The starting design is an antibody Fv modelled against a DNA polymerase beta domain protein region from Natranaerobiales. Every structure and binding verdict here comes from computation, not experiment.

Target: MEVKKICEILSDYFSKEEKVACVYLFGSTVNDDVKKNNDIDVAILFEENCSSFNRFDKRLEYASKLEDIFQKEVDVVNLESCDLYFIRQVMLNNILVLEKNRDRRVSFEVKQRKLFFDMKHLYDRYYDQMLKRLERGEEDG

Starting design: VH: QVQLVESGGGVVQPGRSLRLSCAASGFPIRAVNTHWVRQTPDRGLEWVAIIQGTTGDKFYADSVKGRFTISRDNYKNTLYLQMNSLRAEDTAVYFCARRDDSLPFSHHLDYWGQGTLVTVSS VL: DIQMTQSPSTLSASVGDRVTITCRASQSIRHHLAWYQQKPGKAPKLLIYKRSNLQTGVPSRFSGSGSGTEFTLTISGLQPDDFVTYYCLQYNSGYTFGQGTKVEIK

This is the structural model for those sequences.
């Protein structure tokens, strides 16, 4: 299935979801590295007024329903709950599938980028190795 | 290098309190989600709690909810577990843990401390 | 809540043997399964994530398979250091470990 079609299906599915602010496609599918059984990786930025418990339950519901639609393995992550450098990795290589709340998205992305580089100065060796991997694109399926 | 070192374990009576510490080095603790996991010989490994790095949101296993509190001190780069109203079944080795940032698209735990023993007995 | 049932609880084998350890989930966890190795007195060490992906530095004699509710860890050609305990972990909905499998020398 082509990436464009995946994005269309994701956009249609999430357009009805009130608590979803943004949807990103990330991972190997973004680079069209479809050699074998590529998983579909979806990151969700929820609205600020969504409780953490509701975000957790919805993530699982989304993954299950999307697997039924795509007939492929689908991972859904709550982007804001991920580790700082994982968020950075997603932000460096993604497709913005749906943007229902631009102010929320821009505020989140600016905050996360600033926080990432602030933290980098504290632990330069560790983050430097991670940044080199992100810049080169580590093969990990 | 990422390192996690637990401390504060010991022997306490049921109903008492104990605070565990996990000193982190090689990364800022507020940049990652950190967890407590405990282990007993008969029940094996059991996840206990998480504090999310950037948000500070906290979640607990049902078995400890209302009795245990996860927290951190970003200045000391230290994770804590405050354990109140301790019970015999809380006897375990307690580990702190985090995921490996070199593994994108993963939520499993890869970096673990060595653990600290908590014994709850009369 | 997702329950993880690991079998067998104990497994006797010899150096060079091929062994299989199974984890069964009470409901589908899709592909969100990890396998850990734990030596006595040490923290768990990640072997396999996403049911079949080998962690960096883990020997190729370890392999994982399965999907949905049933997953296996296979060790082809057991080495002396492999006679330790293994756990599965589901991370699809919360975190639930299997109860462990101790691999003992026959």
């Amino acid at each position: 299935m082509e990436v464009k079609k995946i994005c269309e299906i994701l956009s249609d599915y999430f357009s009805k979801e009130e608590k979803v602010a943004c949807v990103y496609l990330f991972g190997s599918t973004v680079n069209d590295d479809v050699k074998k059984n590529n998983d579909i990786d979806v990151a969700i930025l929820f609205e600020e007024n969504c409780s953490s418990f509701n975000r957790f339950d919805k993530r699982l519901e989304y993954a299950s329903k999307l697997e039924d639609i795509f007939q492929k393995e689908v991972d859904v992550v709550n982007l804001e709950s991920c580790d700082l450098y994982f968020i950075r990795q997603v932000m460096l290589n993604n497709i913005l599938v749906l943007e229902k709340n631009r102010d929320r998205r821009v505020s989140f992305e600016v905050k996360q980028r600033k926080l990432f580089f602030d933290m980098k100065h504290l632990y330069d060796r560790y983050y430097d190795q991670m940044l080199k991997r992100l810049e080169r694109g580590e093969e990990d399926g | 290098q990422v390192q996690l070192v637990e401390s504060g374990g010991g022997v306490v009576q049921p109903g008492r309190s104990l605070r565990l510490s996990c000193a982190a080095s090689g990364f800022p603790i507020r940049a990652v989600n950190t967890h407590w996991v405990r282990q007993t010989p008969d029940r094996g490994l059991e996840w206990v709690a998480i504090i999310q790095g950037t948000t500070g949101d906290k979640f607990y296993a049902d078995s400890v909810k209302g009795r245990f509190t996860i927290s951190r001190d970003n200045y000391k780069n230290t994770l804590y577990l405050q354990m109140n109203s301790l019970r015999a079944e809380d006897t375990a080795v307690y580990f702190c843990a985090r995921r490996d940032d070199s593994l994108p698209f993963s939520h499993h735990l890869d970096y673990w401390g060595q653990g600290t023993l908590v014994t709850v007995s009369s | 809540d997702i329950q993880m049932t690991q079998s067998p609880s104990t497994l006797s084998a010899s150096v060079g043997d091929r062994v299989t350890i199974t984890c069964r989930a009470s409901q589908s966890i899709r592909h969100h399964l990890a396998w850990y190795q734990q030596k006595p007195g040490k923290a768990p060490k990640l072997l396999i994530y996403k049911r079949s992906n080998l962690q960096t530095g883990v020997p190729s004699r370890f392999s994982g398979s399965g999907s949905g509710t049933e997953f296996t860890l296979t060790i082809s050609g057991l080495q002396p250091d492999d006679f330790v305990t293994y756990y599965c972990l589901q991370y699809n909905s919360g975190y639930t470990f299997g109860q462990g499998t101790k691999v003992e020398i026959k």

Numbering is sequential along each chain. The heavy chain (HC) sets CDR-H1 and CDR-H2 against target Glu80 to Leu84 and the helical face from Leu115 to Tyr127, while in CDR-H3, Arg99 pairs with target Asp83. The light chain (LC) presents basic residues to target Asp39, Glu67, Glu73 and Asp75. This design is our first reference.

## Mutant 1: HC Val32Ile

HC Val32, in CDR-H1, packs against target Asp83. Isoleucine is predicted to stabilize the complex and becomes the reference. It also reaches target Tyr85, and the pose shifts, giving HC Ala31 a backbone hydrogen bond to that tyrosine. The extra carbon probably improves the fit beside the ring.

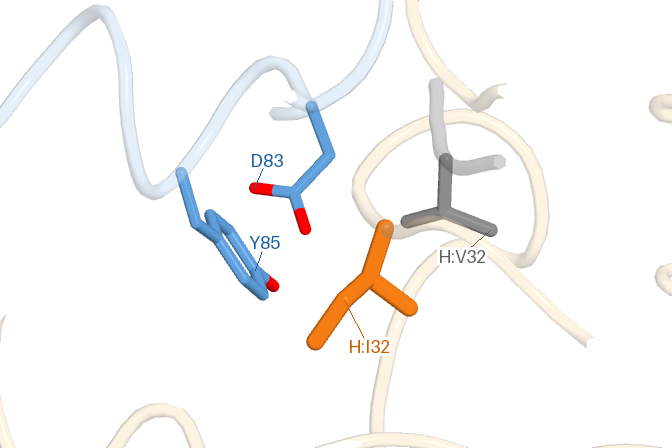
HC Val32Ile beside target Asp83 and Tyr85, with the old side chain gray, the new one orange and the target blue. In every panel, a dashed line is a polar contact in that particular model; the text follows the consensus of the predictions, so the two can differ.

## Mutant 2: HC Gly26Leu

The backbone of HC Gly26, in CDR-H1, hydrogen-bonds to target Tyr123. With leucine, computed binding goes down. The bond survives and leucine touches target Tyr127, but HC Phe27 loses its own backbone bond to Tyr123, suggesting that bulk disturbs the loop.

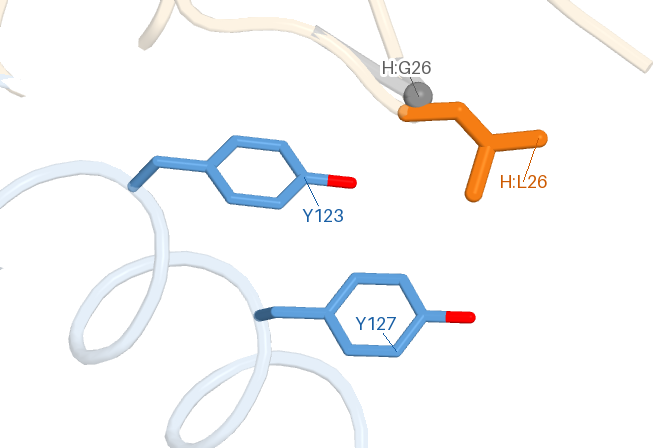
HC Gly26Leu with target Tyr123 and Tyr127.

## Mutant 3: HC Pro28Met + HC Ala31Lys + LC Arg51Asn

In CDR-H1, Pro28 rests on target Met119 and Tyr123, and Ala31 bonds backbone to backbone with target Leu84 and Tyr85. LC Arg51, in CDR-L2, pairs with target Glu73. The combination is strongly disfavored by the calculation, which finds no reliable pose. Crowding by lysine, a looser loop or the missing charge could each contribute.

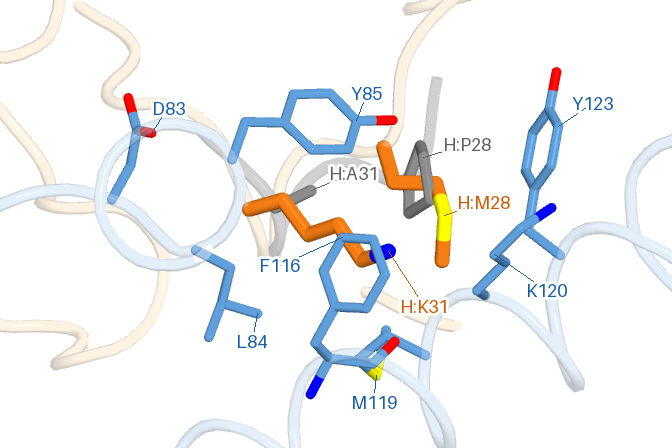
HC Ala31Lys and Pro28Met overlaid on the reference pose, near target Leu84, Tyr85, Met119 and Tyr123.

## Mutant 4: HC Ala31Ile + LC Arg30Leu

HC Ala31 lies against target Tyr85, while LC Arg30, in CDR-L1, forms salt bridges with target Glu67 and Asp75. The pair is predicted to be very harmful, and no convincing pose emerges. Isoleucine may be too large for such a close backbone approach, and leucine cannot pair with acids, but neither effect is isolated.

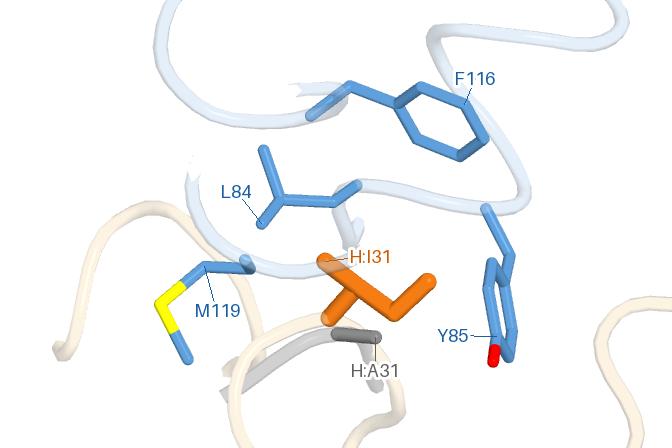
HC Ala31Ile overlaid on the reference pose, near target Leu84, Tyr85, Phe116 and Met119.

## Mutant 5: HC Asp101Val

HC Asp101, in CDR-H3, packs against target Tyr85. Computed binding goes up with valine, which is carried forward. It only grazes target Tyr85 and Gln89, so the benefit may come from removing an unpaired charge beside an aromatic ring.

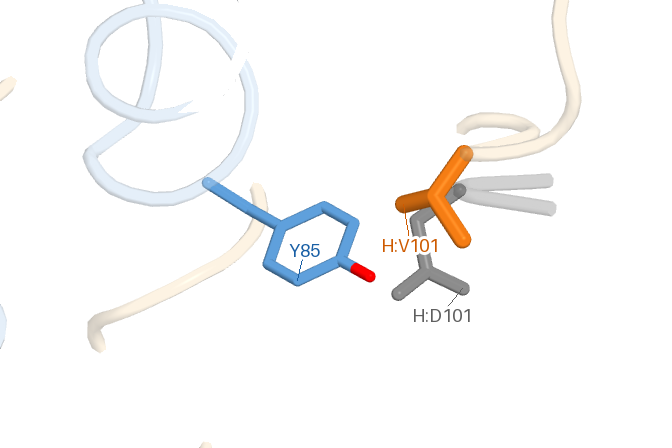
HC Asp101Val next to target Tyr85.

## Mutant 6: HC Gln52Glu + LC His32Leu + LC Ser93Ala

HC Gln52, in CDR-H2, brushes target Ser81. LC His32, in CDR-L1, hydrogen-bonds to target Asp75, and LC Ser93, in CDR-L3, skims target Phe56 and Leu60. The calculation favors this set, and all three enter the reference.

Glutamate now hydrogen-bonds to Ser81 and alanine packs on Leu60, while leucine gives up the Asp75 bond. HC Thr54 also gains bonds to the target backbone at Glu80 and Cys82. A charged acceptor suits a hydroxyl, and a methyl suits leucine, but the credit cannot be divided.

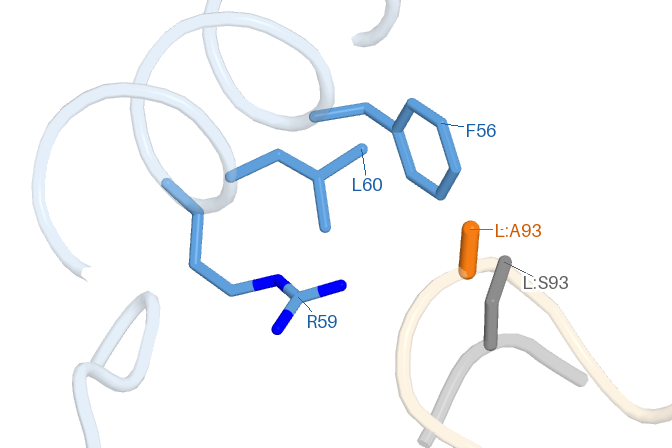
LC Ser93Ala with target Phe56, Arg59 and Leu60.

## Mutant 7: LC Asn92Phe

LC Asn92, in CDR-L3, hydrogen-bonds through its backbone to target Arg59. Phenylalanine is predicted to destabilize the complex severely. It keeps that bond and adds packing on target Leu60, so local contacts do not explain the drop. HC Thr54 loses its bond to target Glu80, hinting that the ring unsettles the wider fit.

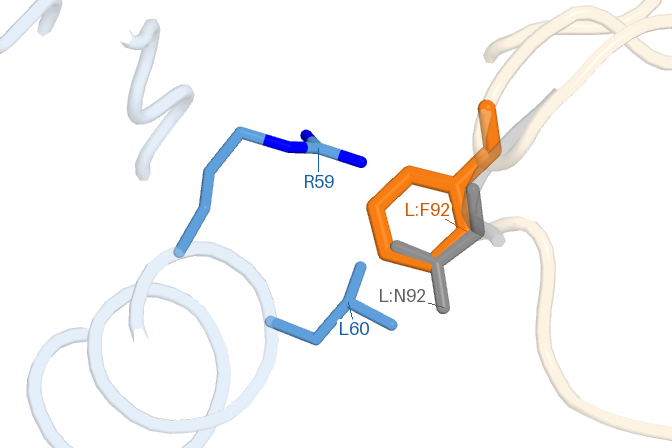
LC Asn92Phe with target Arg59 and Leu60.

## Mutant 8: HC Arg30Pro + HC Glu52Tyr + LC Arg30Tyr

HC Arg30, in CDR-H1, packs on target Met119, and HC Glu52 bonds to target Ser81. LC Arg30, though near the like charge of target Arg59, pairs with target Glu67 and bonds to the target's Val74 backbone. Computed binding goes down sharply. All three replacements still pack against the target, but those polar links vanish, plausibly accounting for the loss together.

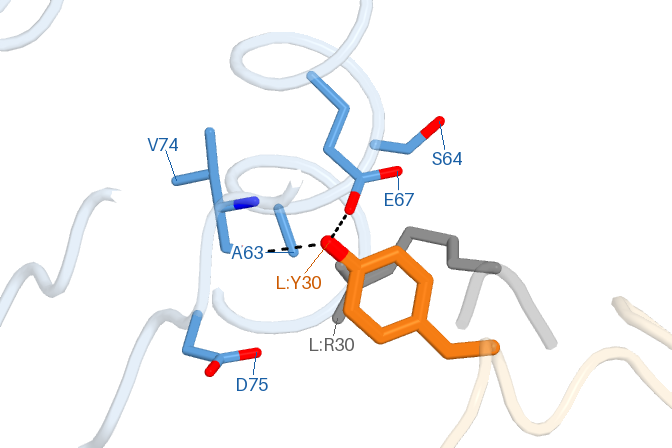
LC Arg30Tyr with target Ala63, Ser64, Glu67, Val74 and Asp75.

## Mutant 9: LC Arg30Tyr + LC Gly94Ser

LC Arg30 again starts out holding target Glu67 and Val74, while LC Gly94, in CDR-L3, lightly touches target Phe56. This mutant is heavily disfavored by the calculation. Tyrosine bonds to target Ser64 instead, and serine adds no real contact. Every mutant lacking LC Arg30 has fared badly in prediction, which implicates the salt bridge, although each carries other substitutions.

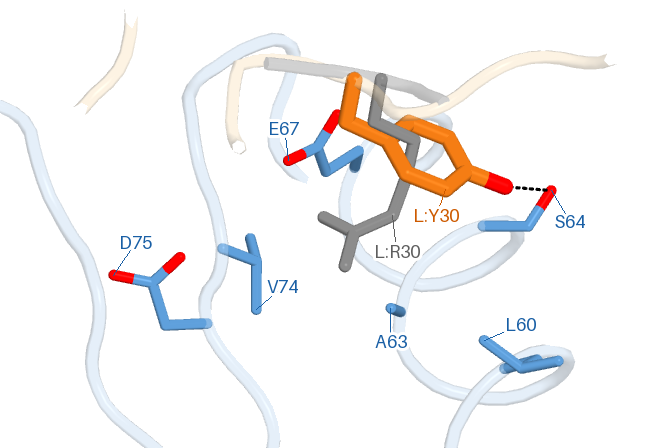
LC Arg30Tyr with target Leu60, Ser64, Glu67 and Val74.

## Mutant 10: HC Gly26Ser

HC Gly26 still has its backbone bond to target Tyr123. Serine is predicted to be harmless but no help, so glycine stays. Only a glancing contact with Tyr123 remains, suggesting that this bond is dispensable and that the position tolerates a small side chain better than leucine.

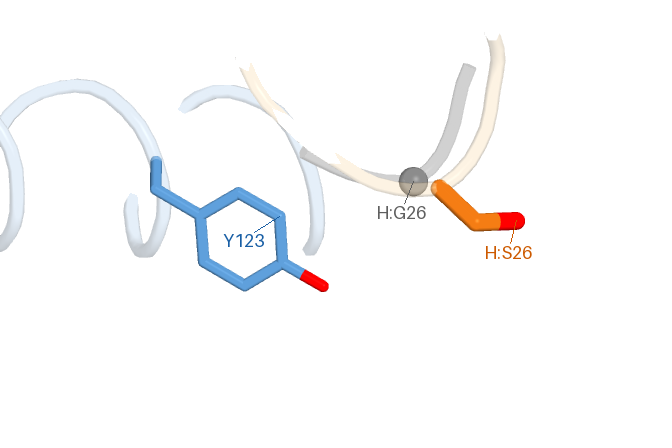
HC Gly26Ser near target Tyr123.

## Mutant 11: HC Asn33Phe

HC Asn33, in CDR-H1, hydrogen-bonds to the backbone of target Ser81. Phenylalanine is predicted to destabilize the complex greatly, leaving no trustworthy pose. Its ring cannot make that bond and is probably too bulky so near the target's main chain.

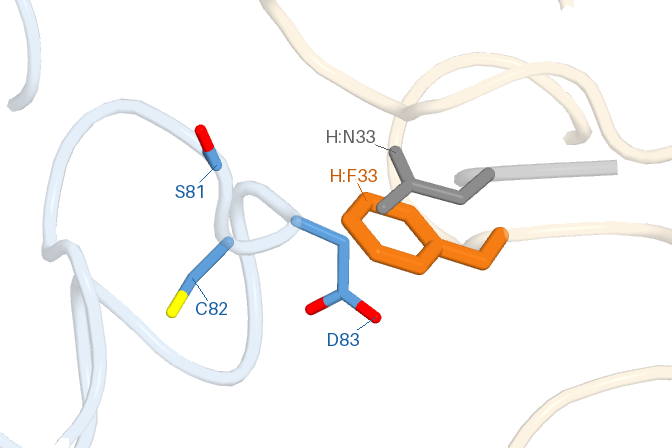
HC Asn33Phe with target Ser81, Cys82 and Asp83.

## Mutant 12: LC Asn92His

LC Asn92 contacts target Arg59 through its backbone. With histidine, computed binding goes down steeply. The bond disappears, the ring scarcely meets target Arg59 or Leu60, and HC Glu52 and Thr54 each lose a hydrogen bond. Since phenylalanine is also disfavored, ring shape seems a likelier problem than polarity.

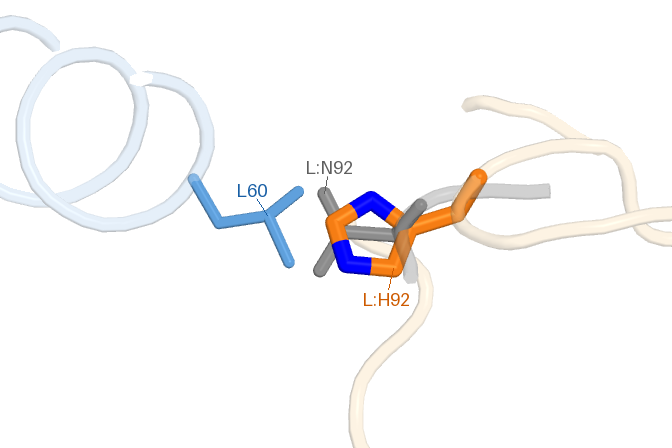
LC Asn92His near target Leu60.

## Mutant 13: HC Phe59His

HC Phe59, in CDR-H2, packs against target Ser52. Histidine is predicted to be harmful. It hardly reaches the serine, and HC Thr54 loses its bond to target Cys82. The larger, less polar ring probably covers this edge better.

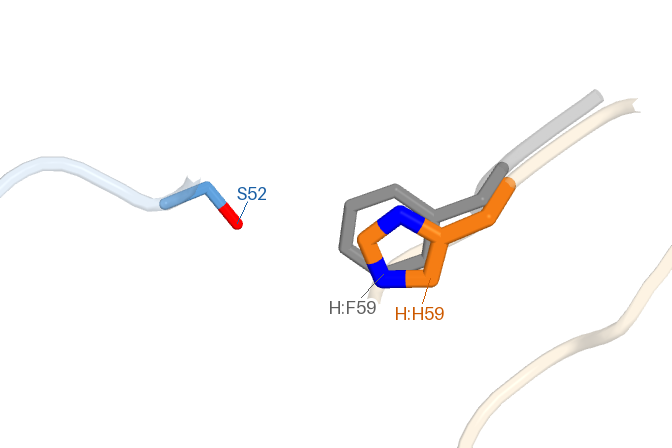
HC Phe59His beside target Ser52.

## Mutant 14: HC Arg30Asn + HC Ile32Val

HC Arg30 lies on target Met119, and HC Ile32 on target Asp83. The calculation disfavors the pair. Both shorter side chains fall nearly out of contact. This agrees with mutant 1 on isoleucine, though the separate cost of losing arginine is unknown.

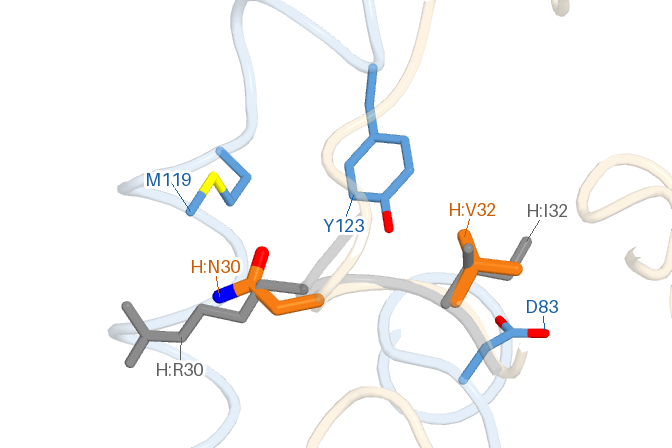
HC Arg30Asn and Ile32Val, with the reference overlaid on the mutant's pose, near target Asp83, Met119 and Tyr123.

## Mutant 15: HC Gly53Ala + HC Thr54Ser

In CDR-H2, Gly53 has no consistent partner, while Thr54 bonds to the target backbone at Glu80 and Cys82 and packs on target Asp83 and Leu84. The pair is predicted to be helpful and is kept. Alanine now packs on Asp83, and serine trades threonine's contacts for a hydrogen bond to target Gln112. Moving bulk from one position to its neighbor may improve the fit, though neither substitution is tested alone.

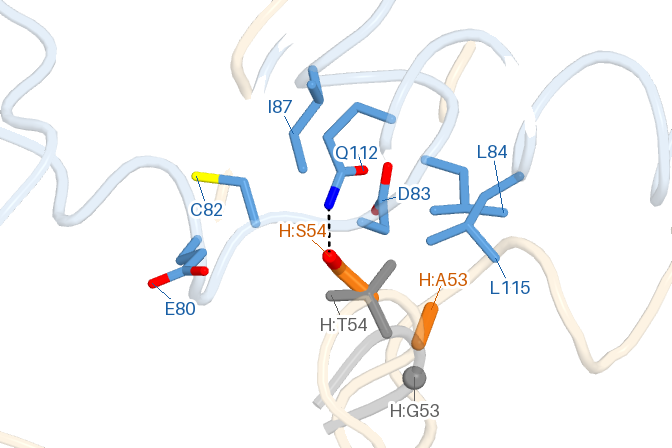
HC Gly53Ala and Thr54Ser with target Glu80, Cys82, Asp83, Leu84 and Gln112.

## What the target wants

Mutant 15 is the best design, with a confidently modelled interface and computed binding far above the start. It carries HC Val32Ile + Gln52Glu + Gly53Ala + Thr54Ser + Asp101Val and LC His32Leu + Ser93Ala.

Final design: VH: QVQLVESGGGVVQPGRSLRLSCAASGFPIRAINTHWVRQTPDRGLEWVAIIEASTGDKFYADSVKGRFTISRDNYKNTLYLQMNSLRAEDTAVYFCARRDVSLPFSHHLDYWGQGTLVTVSS VL: DIQMTQSPSTLSASVGDRVTITCRASQSIRHLLAWYQQKPGKAPKLLIYKRSNLQTGVPSRFSGSGSGTEFTLTISGLQPDDFVTYYCLQYNAGYTFGQGTKVEIK

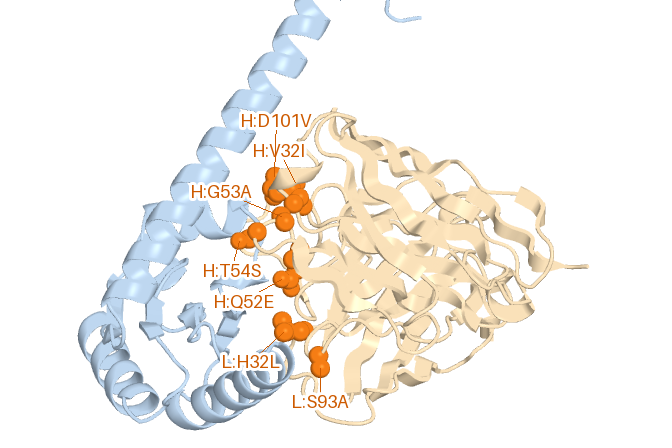
The final complex, with the target pale blue, the binder pale orange and substituted side chains as orange spheres.

Around target Glu80 to Tyr85, the predictions favor a close fit by modest side chains. The clearest evidence supports HC Ile32 and Val101 as aliphatic partners for target Tyr85, and HC Asn33 as a compact donor to the Ser81 backbone. Small residues at HC 31, 53 and 54, an acceptor at HC 52 and alanine at LC 93 are supported only in combination.

The target's acids appear to want positive partners: HC Arg99 for Asp83, LC Arg30 for Glu67, LC Lys50 for Asp39 and Asp75, and LC Arg51 for Glu73. HC Pro28 and Arg30 cover target Met119, and HC Phe105 covers target Phe26, Phe86 and Val90. HC Arg99, HC Phe105 and LC Lys50 are never varied, so their importance is inferred from contacts.

The predictions favor keeping HC Phe59 and those salt bridges, and avoiding rings at HC 33 and LC 92, as well as bulk at HC 26 and probably HC 31.